Client: The target is a YopX protein domain-containing protein from Campylobacter.

Target sequence: MTTENVMKAKEIIAVLEAYINGEEIEFSGVDTYSWVDMTIPEWNFKKYKYRIKPIFKEEKIEPKFKKGDTIVHKELCDGTPLDRDSNFLVVDDIDLSKEKYRIYNNGLAIFEFFDIEEIDEDYLNIDDCLLYWEYYDDNYEAFTKTDLRYDKEDCIDYLHRTTSYLTPTPIYQLGARLKKGS

Starting minibinder: SEEEDARLDLQYQRRIKRLARRLQVSMIRYAMKLGEAADAARAGDPEGAGRHAQIAAETYQIILERIVTLRQTQLQYPRLLAELARRARERARQ

Consultant: All structures and binding effects here are computed predictions, untested by experiment.

Client: If the starting binder acquires R21->Y, which way would binding move?

Consultant: Downward, most likely. Binder R21, on helix 1, lies against target F114 and E118 and forms a salt bridge with the latter. Tyrosine cannot supply that charge, which may be why the design has no reliable placement on the target. The starting binder remains the current lead.

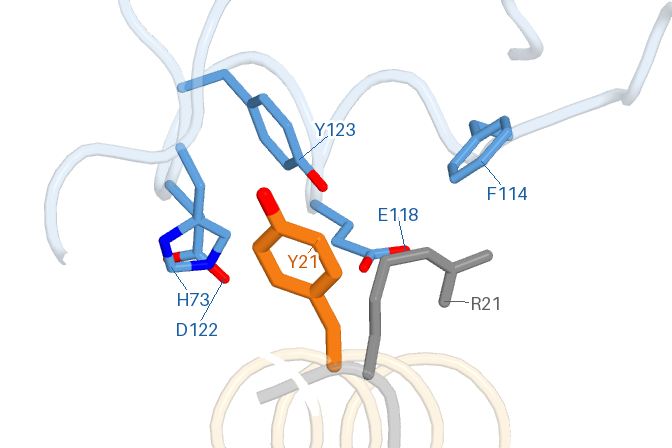
R21->Y overlaid on the earlier pose near target F114 and E118, with the old side chain gray, the new one orange and target residues blue. Here and below, any dashes link polar atoms that lie close in one sampled model; some don't hold up in repeat predictions, and the text doesn't count them.

Client: Is the K17->R version a better binder than the current lead?

Consultant: No, it is predicted to be poorer. Binder K17 sits near the like charge of target K100. Arginine keeps that charge, so this alone does not explain why the docking becomes uncertain.

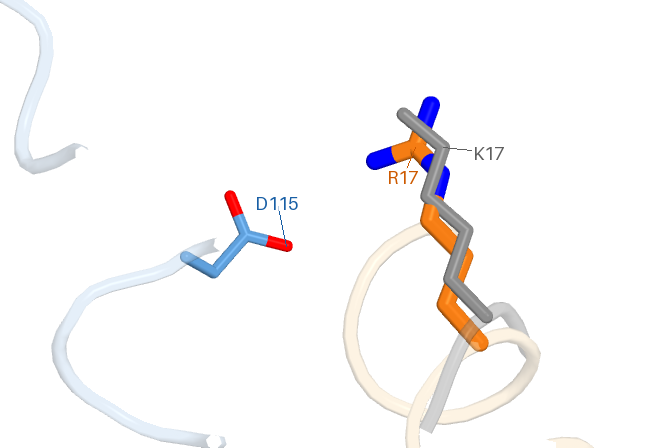
K17->R overlaid on the earlier pose, with target D115.

Client: Evaluate the effect of E4->F on affinity.

Consultant: Predicted affinity decreases. Binder E4 has no steady contact with the target, and the phenylalanine design has no dependable pose, so the contacts offer no explanation.

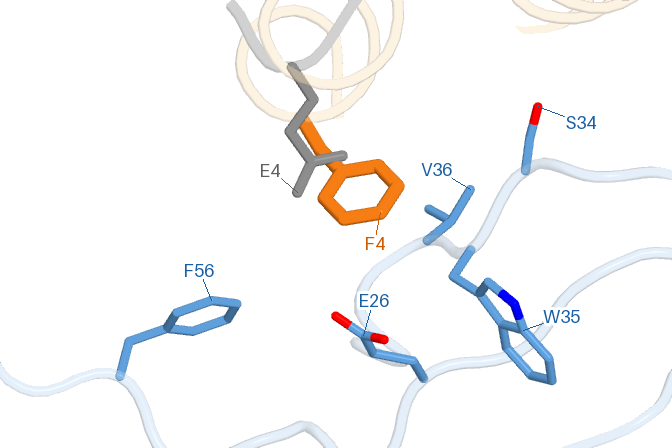
E4->F, with target W35, V36 and F56.

Client: Suppose the current lead acquires E36->D + R66->I. Where does binding go?

Consultant: Down, in the prediction, with no clear docking. Binder E36 rests on target P81, while binder R66, on helix 2, pairs with target E75. Aspartate shortens the reach and isoleucine removes the charge; either could be responsible.

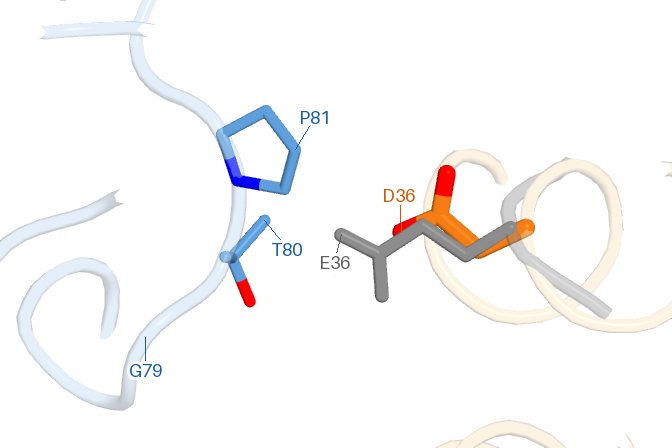
E36->D overlaid on the earlier pose, with target G79, T80 and P81.

Client: My supervisor asks whether the S26->Y design binds better than the current lead.

Consultant: No, it is modelled as a poorer binder. Binder S26 only grazes target E75. A bulky ring may be hard to fit there, but the new placement is too uncertain to tell.

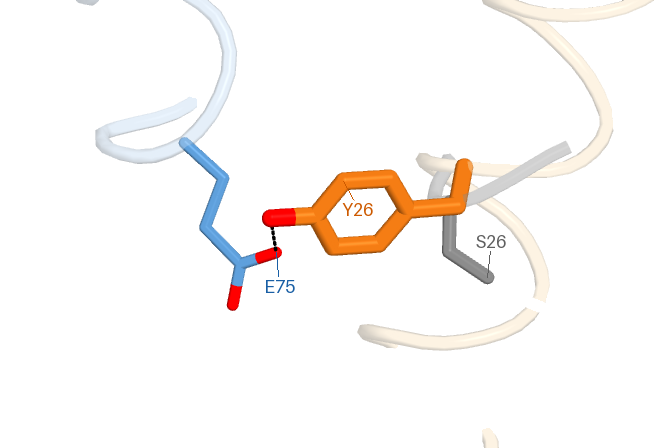
S26->Y, with target E75.

Client: What does V25->A do to affinity?

Consultant: Computed affinity decreases. Binder V25 nestles against target H73 and L76. Alanine lacks its two methyl branches and presumably covers that patch less well; the design finds no convincing pose.

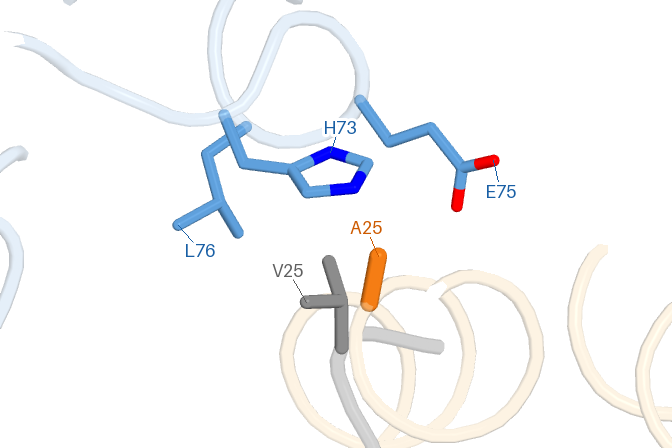
V25->A overlaid on the earlier pose, with target H73, E75 and L76.

Client: With K33->H + P78->Q, which direction would binding move?

Consultant: Upward, most likely. Binder K33 hydrogen-bonds to target T80, whereas histidine, in a shifted pose, bonds to both T80 and D78. Binder position 78 makes no steady contact either way, though replacing proline could stabilize helix 2. Neither mutation can take sole credit, and both enter the current lead.

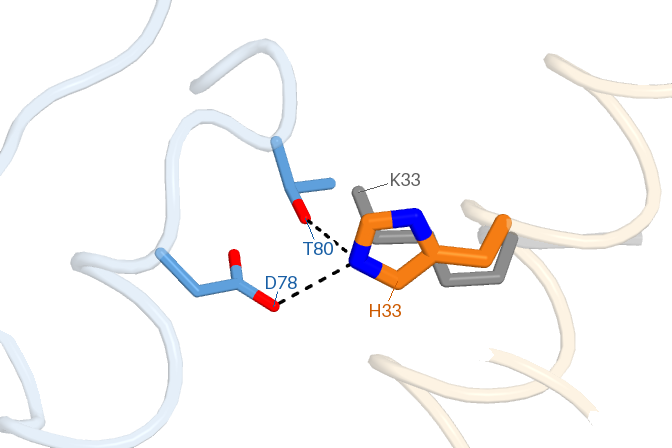
K33->H, with target D78 and T80.

Client: Is the R14->Y + V25->T design better than the current lead?

Consultant: No, it is predicted to bind far more poorly, with no reliable docking. Binder R14 forms salt bridges with target E99 and D115, which tyrosine cannot do. Threonine adds a hydroxyl where binder V25 meets target H73 and L76. Both could hurt.

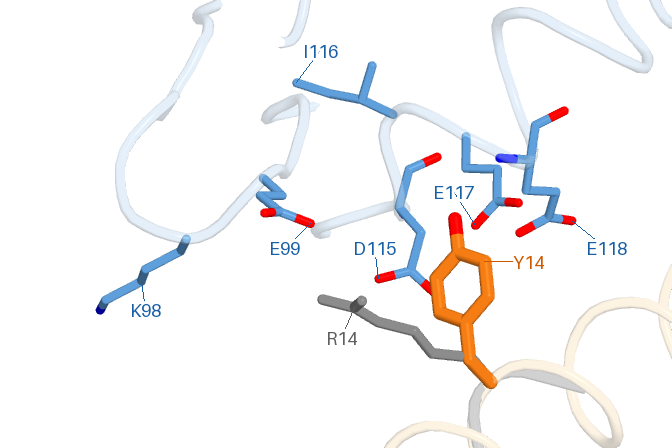
R14->Y overlaid on the earlier pose, with target E99, D115 and E118.

Client: Evaluate R14->N on its own.

Consultant: Predicted affinity falls sharply, and the placement becomes uncertain. Short, neutral asparagine cannot reproduce the salt bridges to target E99 and D115, and probably gives up packing against D115 too. This design isolates the importance of binder R14.

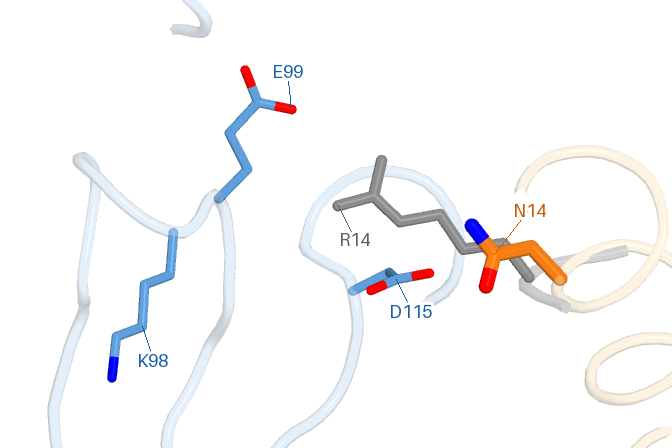
R14->N, with target K98, E99 and D115.

Client: If the current lead takes on H33->E, where would binding go?

Consultant: Steeply downward, most likely. Binder H33 hydrogen-bonds to target D78 and T80. Glutamate would set a negative charge beside D78, and repulsion plausibly explains why no dependable pose emerges.

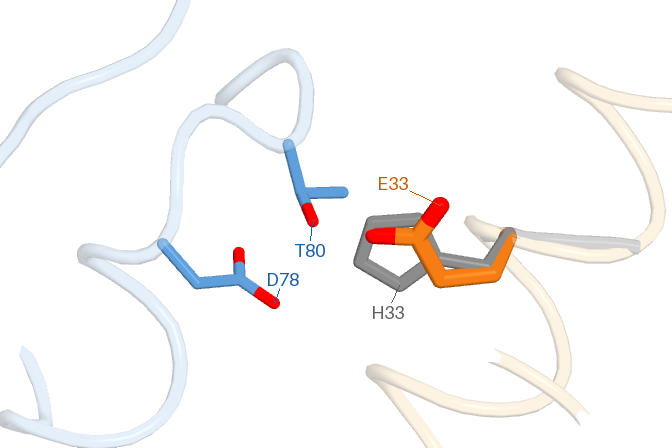
H33->E overlaid on the earlier pose, with target D78 and T80.

Client: Does E36->L make a better binder than the current lead?

Consultant: Yes, it is predicted to be better, and it becomes the current lead. Leucine rests on target P81 as glutamate does, but a nonpolar side chain probably suits the proline ring better. The pose also shifts: binder A6 gains a backbone hydrogen bond to target Y33 and contact with target P54, while binder D9 settles against that same tyrosine.

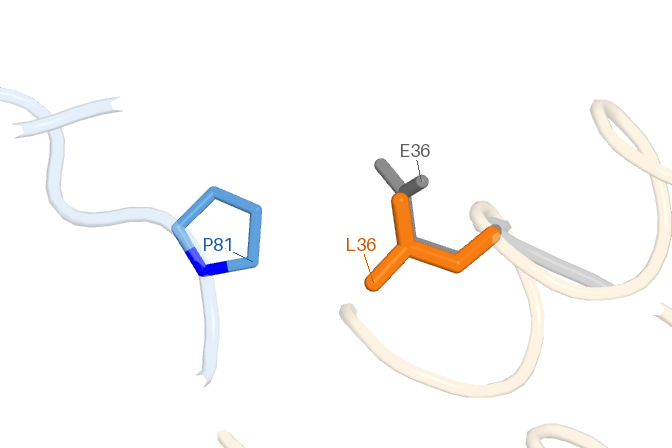
E36->L beside target P81, with the old binder overlaid on the new pose.

Client: How does R18->N affect affinity?

Consultant: Computed affinity drops greatly. Binder R18 lies along target E118 and forms a salt bridge with target E121. Asparagine probably lacks both the reach and the charge for this acidic stretch, and the design cannot be placed with confidence.

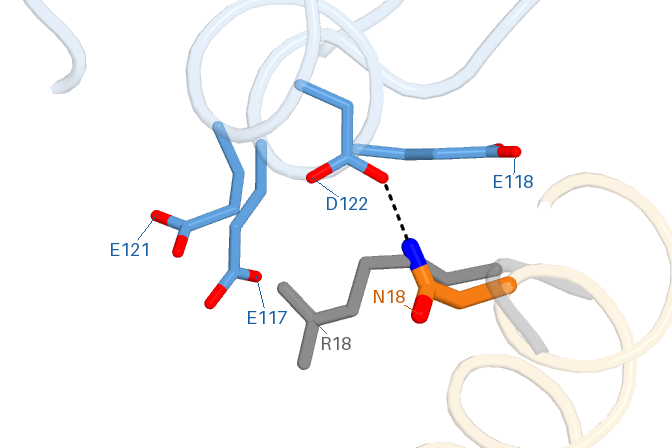
R18->N, with target E117, E118, E121 and D122.

Client: Suppose R21->Y is made in the current lead as it now stands. Which way does binding move?

Consultant: Far downward, in the prediction. Binder R21 still lies against target F114 and pairs with target E118, and tyrosine again leaves the docking unresolved. The gains elsewhere apparently cannot make up for this arginine.

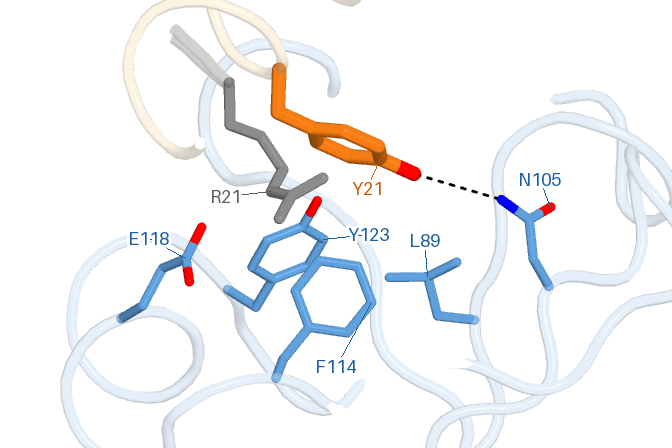
R21->Y, with target F114, E118 and Y123.

Client: Is the M32->G version better than the current lead?

Consultant: Yes, it is predicted to bind far better, and it becomes the current lead. Binder M32 presses on target T80, while glycine only brushes T80 and P81. Binder I28 now meets target L76, and binder H33 moves its packing from target T80 to D78, although binder R18 loses its salt bridge to target E121. Glycine usually costs helix stability, but removing bulk here may let its neighbors fit more closely.

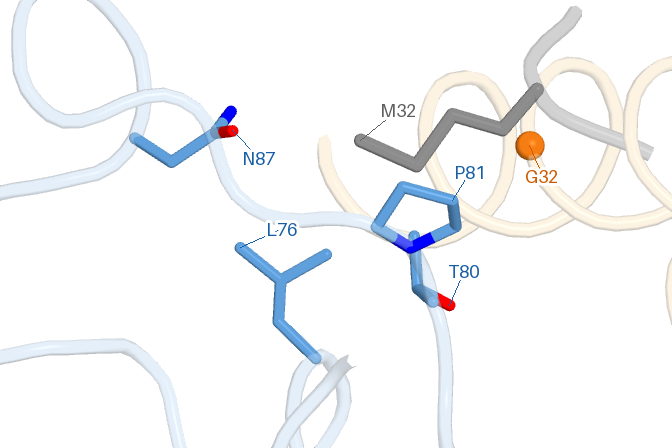
M32->G, with target L76, T80, P81 and N87.

Client: Evaluate the effect of R14->E.

Consultant: Predicted affinity decreases. The salt bridges to target E99 and D115 give way to one with target K100, and the glutamate sits near the like charge of D115. The pose shifts, so binder L80 and R87 engage target Y33 while binder A6 and D9 lose their contacts there. The new pairing seems only partial compensation.

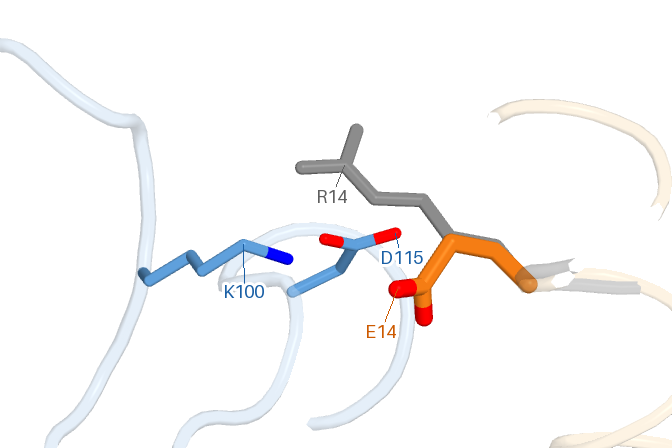
R14->E near target K100 and D115, with the old binder overlaid on the new pose.

Client: If the current lead acquires A6->M + R66->S, where would binding move?

Consultant: Downward, most likely. Binder A6 touches target P54 and makes a backbone hydrogen bond to target Y33, whereas methionine merely skims Y33. Serine loses the salt bridge to target E75. Binder R14, R21 and L81 also lose contacts with target E99, E118 and Y33, respectively. The effects of the two mutations cannot be separated.

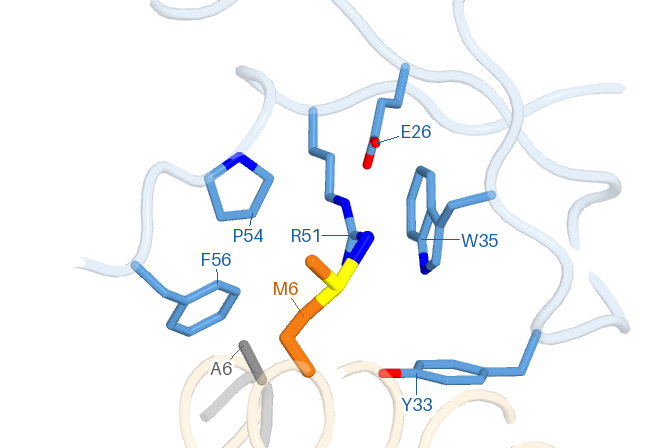
A6->M, with target Y33, W35, P54 and F56.

Client: Is the G48->R design a better binder than the current lead?

Consultant: No, they are predicted to be on par, so the mutation is not kept. Neither residue at binder position 48 steadily touches the target. Binder A6 loses its hydrogen bond to target Y33, and binder A85 its contact with target T32, at no evident cost.

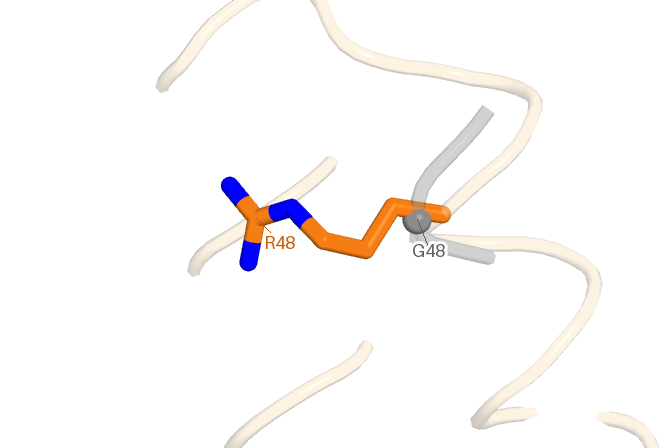
G48->R, with no target residue close enough to be drawn.

Client: Which design is best overall?

Consultant: The one carrying M32->G + K33->H + E36->L + P78->Q. It is predicted to bind far better than the starting binder, with a confidently modelled interface.

Its sequence: SEEEDARLDLQYQRRIKRLARRLQVSMIRYAGHLGLAADAARAGDPEGAGRHAQIAAETYQIILERIVTLRQTQLQYQRLLAELARRARERARQ

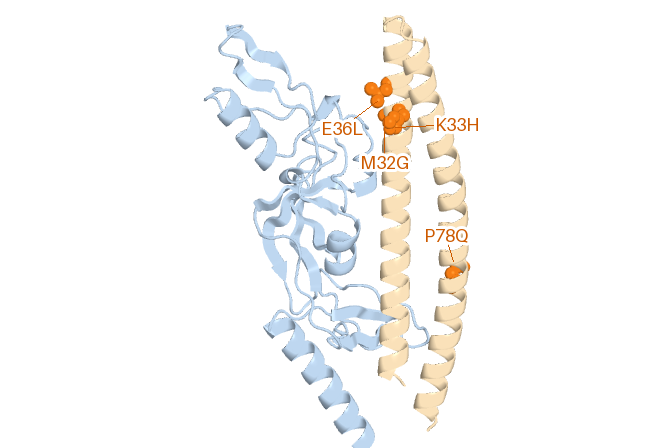
The whole final complex, with the target pale blue, the binder pale orange and side chains that differ from the start as orange spheres.

Client: What does this target want from a binder?

Consultant: The predictions favor long, positive side chains along helix 1, facing the target's acidic surface. Binder R14 pairs with target E99 and D115, binder R18 with target D122 in the final design, and binder R21 with target E118 beside F114. Every replacement tried at those positions fares worse. Binder R29 and R66 add salt bridges to target D78 and E75, though neither is tested alone.

Further along, they favor a close fit: nonpolar binder V25 and I28 against target L76, glycine at binder position 32, a hydrogen-bonding residue such as histidine at 33 for target D78 and T80, and leucine at binder position 36 on target P81. At the other end, binder A6, D9, L81, L84 and A85 gather around target Y33, and binder E3, R7 and L10 meet target F56, though their individual contributions are unknown.

They disfavor neutral or acidic replacements for binder R14, neutral ones for R18 and R21, a negative charge at binder position 33, a smaller side chain at 25, and bulk such as tyrosine at 26 or methionine at 32.